# Side-chain changes in a nanobody against bacterial adenylate kinase

The target was a bacterial adenylate kinase: MATQLILLGAPGSGKGTQAARLVSEMGYNHISTGDLLRNEIAKGSELGQKVQGIMTRGELVDDATVLELLNANCDLSSGSYIFDGFPRNIDQAKSLDEVVIKNANHTALYFDIDLDVLAQRLVNRRTCGDCGEIYNLISKTPKTEGVCDKCQGTNLNQRKDDNEESVKTRLGVFKSTIEPVLEYYESKGALKRVNASAPSEEVFKEVKNTVK

The starting nanobody, numbered sequentially rather than by an antibody scheme: QVQLVESGGGLVQAGGSLRLSCAVSGRTDIIQELGWFRQAPGKEREFVAGINTISGSTYVADSAKGRFTISRDNAKNSVYLQMDSLKPEDTALYYCAAIEEYDGYDYPKASDVDYWGQGTQVTVSS

Predicted complex (target, then binder):
Amino acid sequence: MATQLILLGAPGSGKGTQAARLVSEMGYNHISTGDLLRNEIAKGSELGQKVQGIMTRGELVDDATVLELLNANCDLSSGSYIFDGFPRNIDQAKSLDEVVIKNANHTALYFDIDLDVLAQRLVNRRTCGDCGEIYNLISKTPKTEGVCDKCQGTNLNQRKDDNEESVKTRLGVFKSTIEPVLEYYESKGALKRVNASAPSEEVFKEVKNTVK
Amino acid sequence: QVQLVESGGGLVQAGGSLRLSCAVSGRTDIIQELGWFRQAPGKEREFVAGINTISGSTYVADSAKGRFTISRDNAKNSVYLQMDSLKPEDTALYYCAAIEEYDGYDYPKASDVDYWGQGTQVTVSS
Repeated sequence: MATQLILLGAPGSGKGTQAARLVSEMGYNHISTGDLLRNEIAKGSELGQKVQGIMTRGELVDDATVLELLNANCDLSSGSYIFDGFPRNIDQAKSLDEVVIKNANHTALYFDIDLDVLAQRLVNRRTCGDCGEIYNLISKTPKTEGVCDKCQGTNLNQRKDDNEESVKTRLGVFKSTIEPVLEYYESKGALKRVNASAPSEEVFKEVKNTVK
Repeated sequence: QVQLVESGGGLVQAGGSLRLSCAVSGRTDIIQELGWFRQAPGKEREFVAGINTISGSTYVADSAKGRFTISRDNAKNSVYLQMDSLKPEDTALYYCAAIEEYDGYDYPKASDVDYWGQGTQVTVSS
């Protein structure tokens, strides 16, 4: 009778934190497709060898292979699962329904956050190249400009993929890809939007109410 | 904020073993992946081993498969890399790494990492 969960959200939206609490506090099993693929490769199974060959050639793992892996690792008749990292687009969402979810009760949880706010968070992030301490030029600045508070190093660097153009591209791709997925789950009456801008405890209260 | 402090590096003869430790502190509840990368001179950082903090699943890169084992002690908030049957080509600066969210199908890349340690040197002599 437990609702199966599909987690949707931009990178940095906090969905992983909520997933961890659902696992620890509510008995959910976290299903990450990347995690399962990497584990299958580590086992050296026939499926793992197939996947490793595809990835070594720089090719994409097809949806049928991912769905096969999900079916092999989920028993929806006896367990409660969180699907994380799949689906990423509408075709995958439909395939997940047809092949894995079928008639099970399910909810897509969308961790809704203003993408412009998230973009500014990433663009303003700085990392000390000497000790790894993280700063944000808006919300957590060092006491002395350009100098790490922890180690006194002066290498406060922006990650290569945190530059404005890279961040806008990644979030733009996410936005255009996720909108059809949200519409799909909304049309099924299965979508629940959660305000991911709220404090983590408030977000979890909302998530917990959704899964009751 | 998440902080990562490595220890356990050193000089070892080929065929030997080392155990690296990474103490993890701060907002550890937001971290989905913990792991190790390494950087040999003149090369980019490459993935070595990782552990998913939610599921507990572990991963080891092909170059280290069968020789390296990653483990985690939740009580001590520590991640370990046991390195056996070391080879001269394992010589590198080893970094502890943490990722808030990762859903890629392949091994994490350095660009996926949100938090880095300062690194610990491993030198394998022939």

All structures and outcomes were computed, not measured, with each effect judged by comparing the scores of predicted interfaces.

## 1. D114G + Y115F

D114G + Y115F was inferior by the score to the starting design, which remained the baseline. The changes removed a charge and a hydroxyl from CDR3, but neither design had a reliable placement on the target, so contacts could not explain the difference.

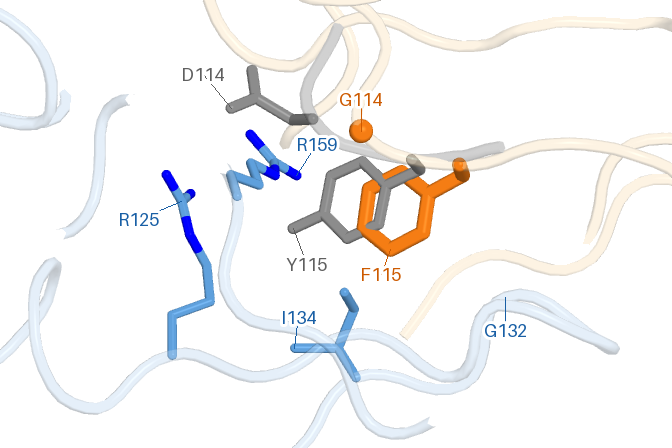
D114G + Y115F with target R125, G132, I134 and R159; close-ups show old side chains gray, new ones orange and target residues blue. In every panel, a dashed line is a polar contact in that particular model; the description keeps to bonds found in a majority of the models.

## 2. I30G + D106L

With I30G + D106L, computed binding went up, and this became the baseline. A credible pose emerged. In CDR3, L106 lay against target R38, I41 and M55 and hydrogen-bonded to R38 through its backbone, while G30 in CDR1 grazed target T17. Leucine plausibly suited that largely nonpolar patch better than aspartate, though either change could have helped.

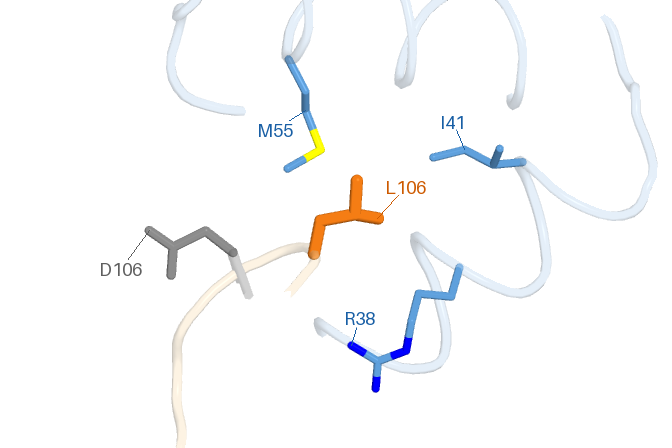
D106L with target R38, I41 and M55.

## 3. N52M + G104D

The calculation favored N52M + G104D, and both changes were kept. In CDR2, N52 had hydrogen-bonded to target D35, whereas the longer M52 rested against G34, D35 and R38. In CDR3, G104 had brushed target G34, and D104 found no stable partner. The pose shifted and binder S57 gained hydrogen bonds to target D35 and R38, so the benefit may have been partly indirect.

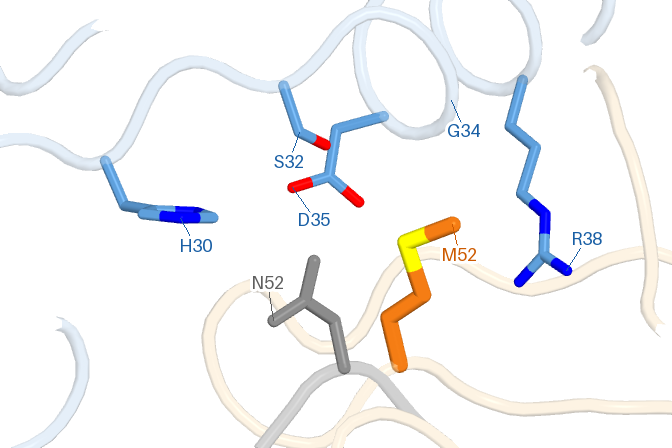
N52M with target H30, S32, G34, D35 and R38.

## 4. S57T + Y107L

S57T + Y107L sent computed binding sharply up and became the baseline. In CDR2, T57 kept serine's hydrogen bond to target D35, lost the backbone bond to R38, and packed against both. In CDR3, Y107 had only skimmed target R38, while L107 found a nonpolar partner in M55.

Binder Y59 also gained target I41 and Q52, and binder E101 reached P11. Together, these gains apparently outweighed losing binder E33's salt bridge to target R38 and some packing by binder M52.

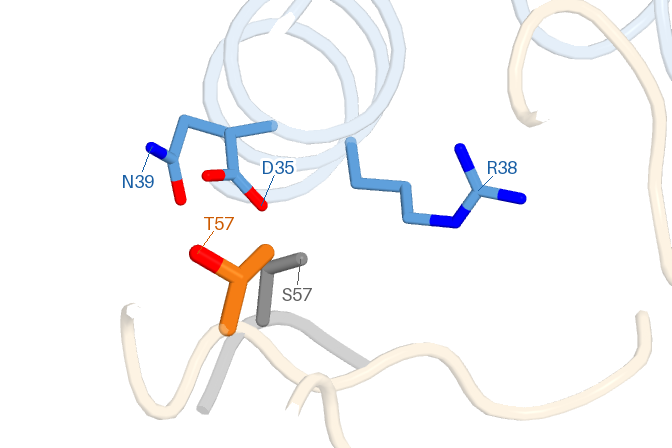
S57T with target D35, R38 and N39.

## 5. D29S + Y102R

D29S + Y102R was strongly disfavored by the calculation and was dropped. CDR1's D29 had made a backbone hydrogen bond to target T17, which serine merely brushed. CDR3's Y102 had hydrogen-bonded to target R38; arginine instead put two positive charges together. Repulsion was a likely contributor, and binder M52 and Y59 lost contacts too.

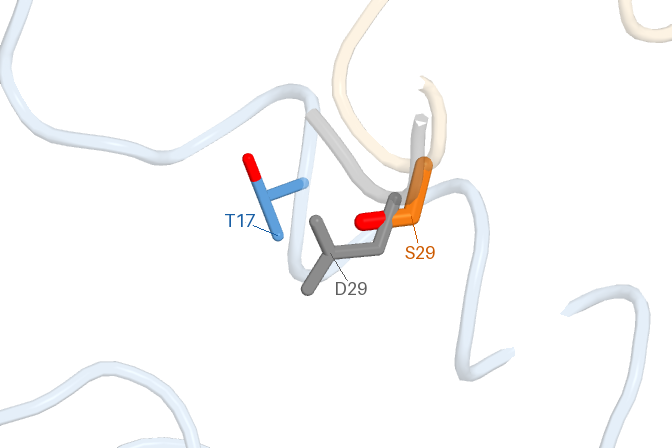
D29S with target T17.

## 6. D103H + Y105I

Computed binding went far down with D103H + Y105I, leaving the baseline unchanged. In CDR3, D103's salt bridge to target R88 gave way to simple packing by histidine. The Y105 ring had lain against target T33, L60, V66 and R88, but the smaller isoleucine only grazed G34 and L37. The pose moved, suggesting that one or both original residues anchored the loop.

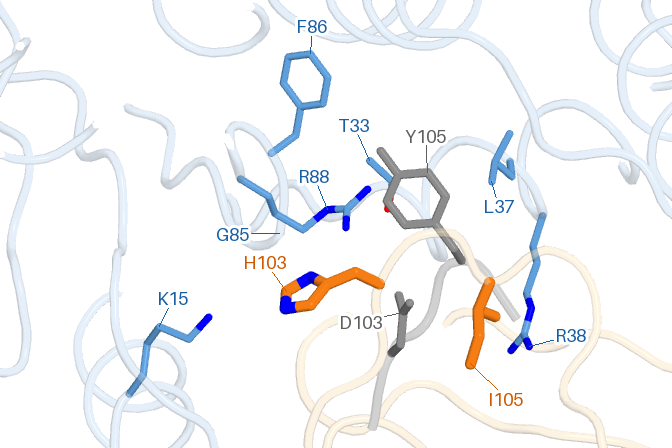
D103H + Y105I with target T33, L37, R38 and R88.

## 7. Y59L + Y102H

Y59L + Y102H proved inferior by the score and was not kept. CDR2's Y59 had packed against target R38 and I41 and hydrogen-bonded to Q52; leucine, with no hydroxyl, retained only the R38 packing. H102 failed to preserve tyrosine's bond to target R38, and binder D104 and L106 lost their backbone bonds to it. New salt bridges elsewhere evidently did not compensate.

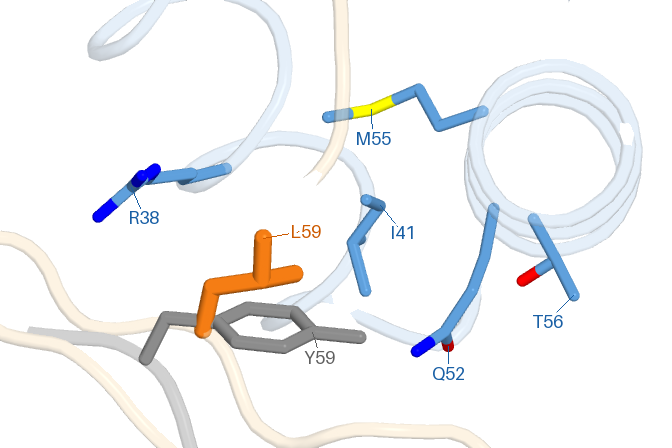
Y59L with target R38, I41 and Q52.

## 8. D103N + L106G

The calculation heavily disfavored D103N + L106G, so the baseline stood. Neutral N103 made backbone hydrogen bonds to target T33 and R88 but no salt bridge. In the baseline, L106 packed against target G58 and L60 and bonded to R38 through its backbone; glycine left only glancing contacts. The pose shifted, possibly because CDR3 had lost both charge pairing and nonpolar bulk.

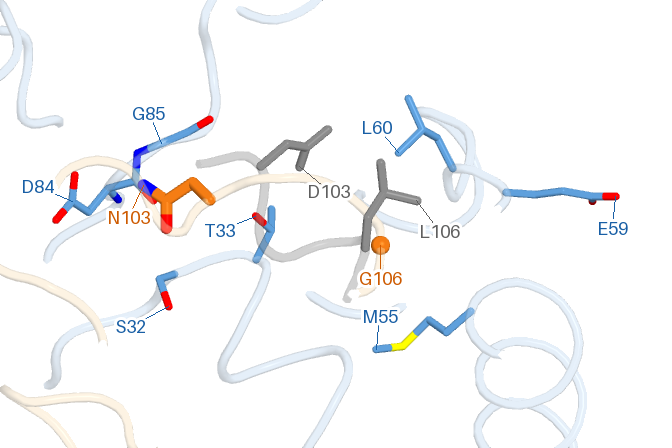
D103N + L106G with target T33, M55 and L60, the old binder laid onto the new pose.

## 9. T58Y + D114N

T58Y + D114N brought computed binding down and was set aside. At CDR2 position 58, tyrosine touched target R38 as faintly as threonine had. D114 had formed a salt bridge with target R125, which the similarly shaped but uncharged asparagine only brushed. The missing charge seemed the likelier cause.

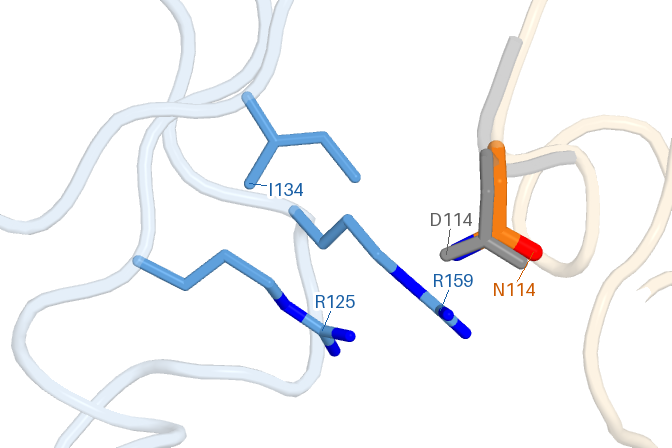
D114N with target R125, I134 and R159.

## 10. E33A + L106K

E33A + L106K was far inferior by the score and was discarded. No trustworthy pose remained. CDR1's E33 had lacked a steady target contact, so suspicion fell on replacing L106 with a positive charge near target L60 and R38. An indirect role for binder E33 could not be excluded.

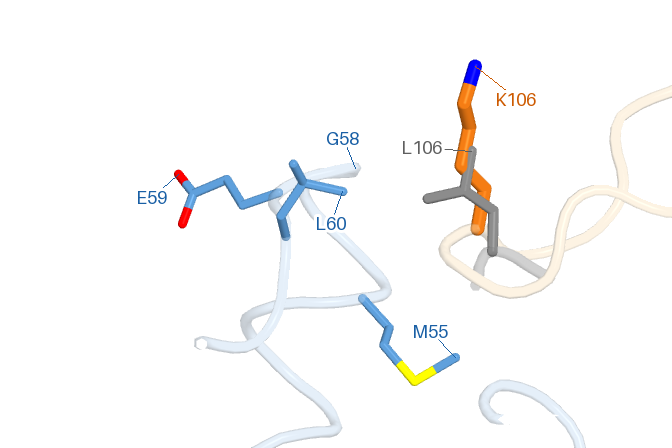
L106K with target M55, G58, E59 and L60.

## 11. G30V + E101R

With G30V + E101R, computed binding went steeply down, and the baseline stayed. The model could no longer place the binder reliably. CDR3's E101 had packed against target P11 and hydrogen-bonded to the G12 backbone. Backbone NH groups in such glycine-rich loops often welcome a carboxylate, which arginine cannot mimic. Valine may also have constrained CDR1, where G30 had grazed target T17.

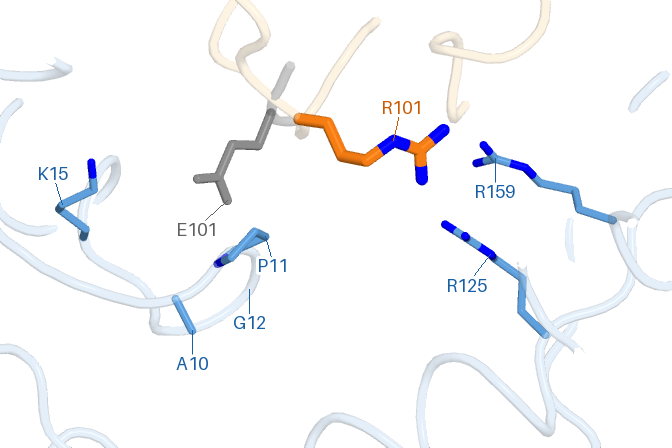
E101R with target P11, G12 and K15, the variant laid onto the baseline pose.

## 12. I54P + S111G

I54P + S111G was disfavored by the calculation and not carried forward. CDR2's I54 had nestled against target A19, A20, V23 and H30, while proline held no lasting contact. In CDR3, G111 preserved serine's backbone hydrogen bond to target R159, making the lost hydrophobic packing the more probable cause.

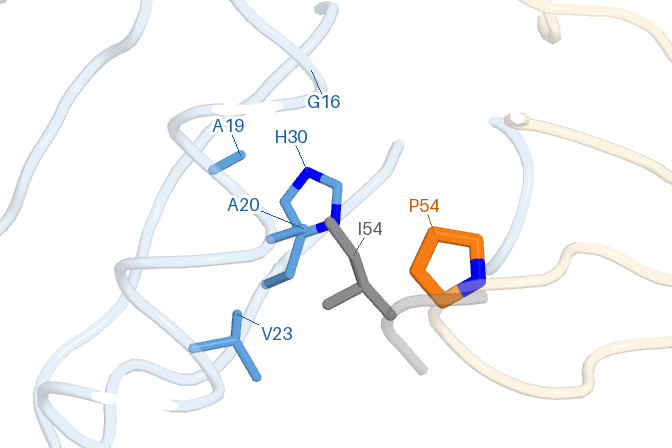
I54P with target A19, A20, V23 and H30.

## 13. L106D + L107P

The score rated L106D + L107P far inferior, and the baseline held. The two leucines had covered target G58, L60 and M55; without them, the pose became uncertain. Restoring the starting aspartate put charge where nonpolar packing had been, and proline may have distorted the loop.

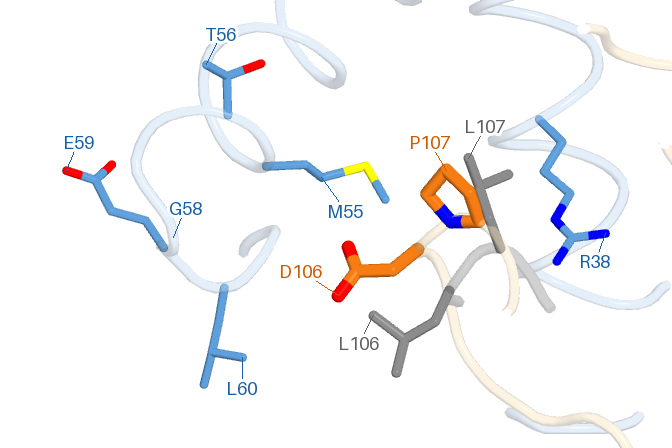
L106D + L107P with target R38, M55, G58 and L60.

## 14. T57R + D104Y

T57R + D104Y drove computed binding far down and was rejected. No dependable pose survived. In the baseline, D104 packed against target G34 and hydrogen-bonded to S32, to the G34 backbone and, through its own backbone, to R38. A bulky ring probably could not fit that network. Arginine also replaced T57, a partner of target D35, with a positive charge near target R38.

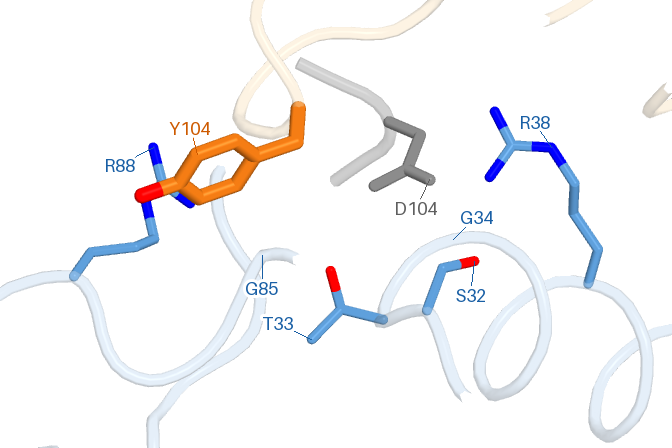
D104Y with target S32, T33, G34 and R38, the variant laid onto the baseline pose.

## 15. M52E + D104H

M52E + D104H was strongly disfavored by the calculation and went no further. The binder's placement was again unclear. Histidine, like tyrosine, may have been a poor substitute for D104's compact carboxylate. M52 had packed against target R38, and although glutamate might pair with that arginine, nearby target D35 could have repelled it.

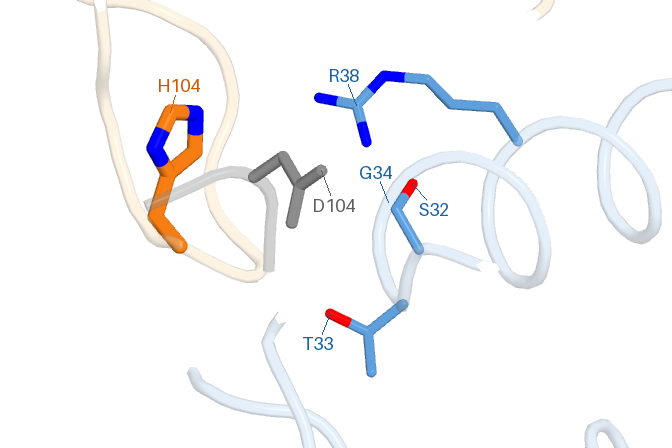
D104H with target S32, T33, G34 and R38, the variant laid onto the baseline pose.

## 16. L107M + D114L

Computed binding went down for L107M + D114L, so neither change was kept. M107 retained leucine's contact with target M55 and added Q52. However, L114 gave up the salt bridge to target R125, and binder T57 lost its hold on target D35. These polar losses may have outweighed the extra packing.

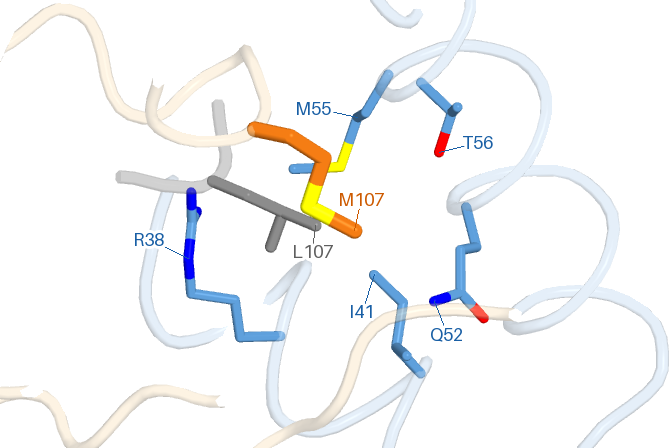
L107M with target Q52 and M55.

## 17. T58N + Y102I

T58N + Y102I came out inferior by the score, and the baseline remained. Binder position 58 stayed peripheral, now grazing target A42. I102 could not hydrogen-bond to target R38, and binder T57 again let go of target D35. Arginine, histidine and isoleucine had each lost Y102's bond, suggesting that tyrosine's reach and hydroxyl mattered, though none was tested alone.

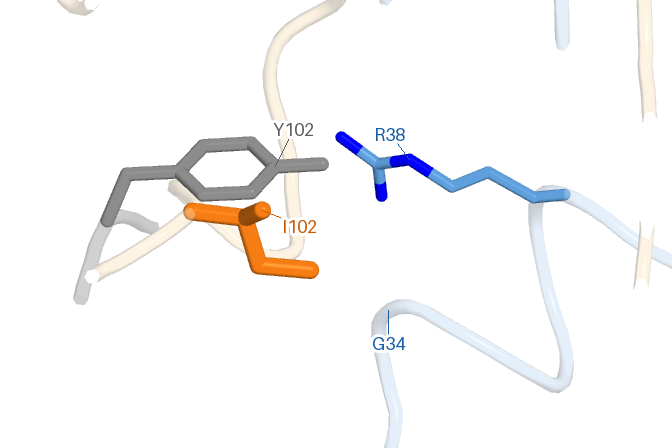
Y102I with target G34 and R38.

## 18. L106I + D114G

The calculation disfavored L106I + D114G, which was dropped. I106 kept the backbone bond to target R38 and the packing against G58 but missed L60, perhaps because isoleucine branches nearer the backbone. G114 forfeited the salt bridge to target R125. Either loss could have contributed.

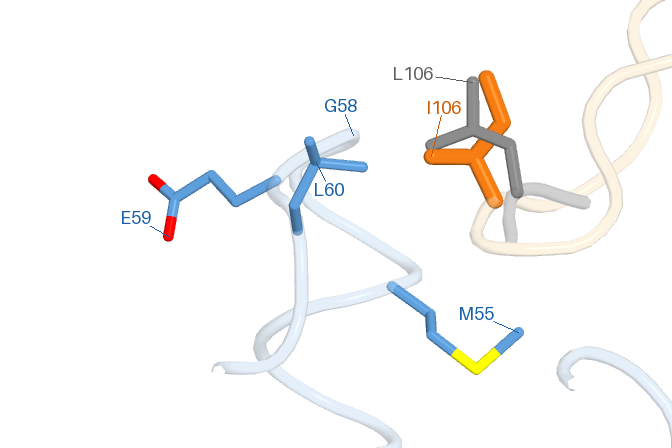
L106I with target M55, G58, E59 and L60.

## What the predictions favored

The best design was variant 4, carrying I30G + N52M + S57T + G104D + D106L + Y107L. It was far superior to the start by the score and had a confidently predicted interface.

Its sequence: QVQLVESGGGLVQAGGSLRLSCAVSGRTDGIQELGWFRQAPGKEREFVAGIMTISGTTYVADSAKGRFTISRDNAKNSVYLQMDSLKPEDTALYYCAAIEEYDDYLLPKASDVDYWGQGTQVTVSS

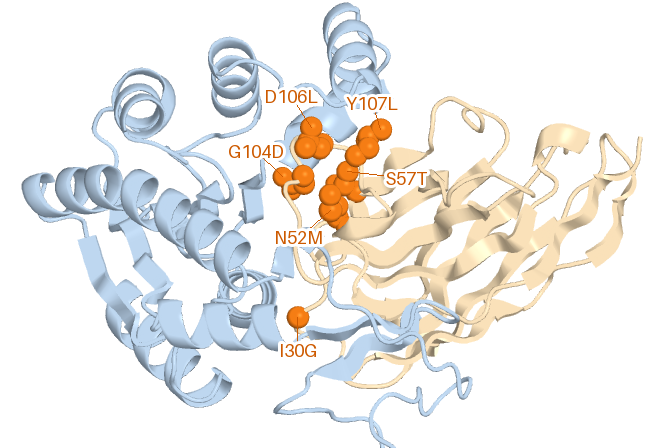
The final complex, with the target pale blue, the binder pale orange and side chains differing from the start as orange spheres.

Because changes came in pairs, individual preferences remained inferences. The predictions favored surrounding target R38 with packing from binder M52, T57 and Y59, and with hydrogen bonds from Y102 and the backbones of D104 and L106. Binder S55 and T57 supplied small hydroxyl partners for target D35.

Acidic side chains were favored at binder 101 for the target G12 backbone, 103 for R88, 104 for S32 and G34, and 114 for R125. Nonpolar bulk suited binder 54 against target A19, A20 and V23, with leucines at 106 and 107 against L60 and M55. Tyrosine suited binder 105 against target L60 and V66, and binder 59 between target I41 and Q52.

The predictions argued against positive charge near target R38, replacing those acids, rings at binder 104, charge or glycine at 106, and proline at 54 or 107.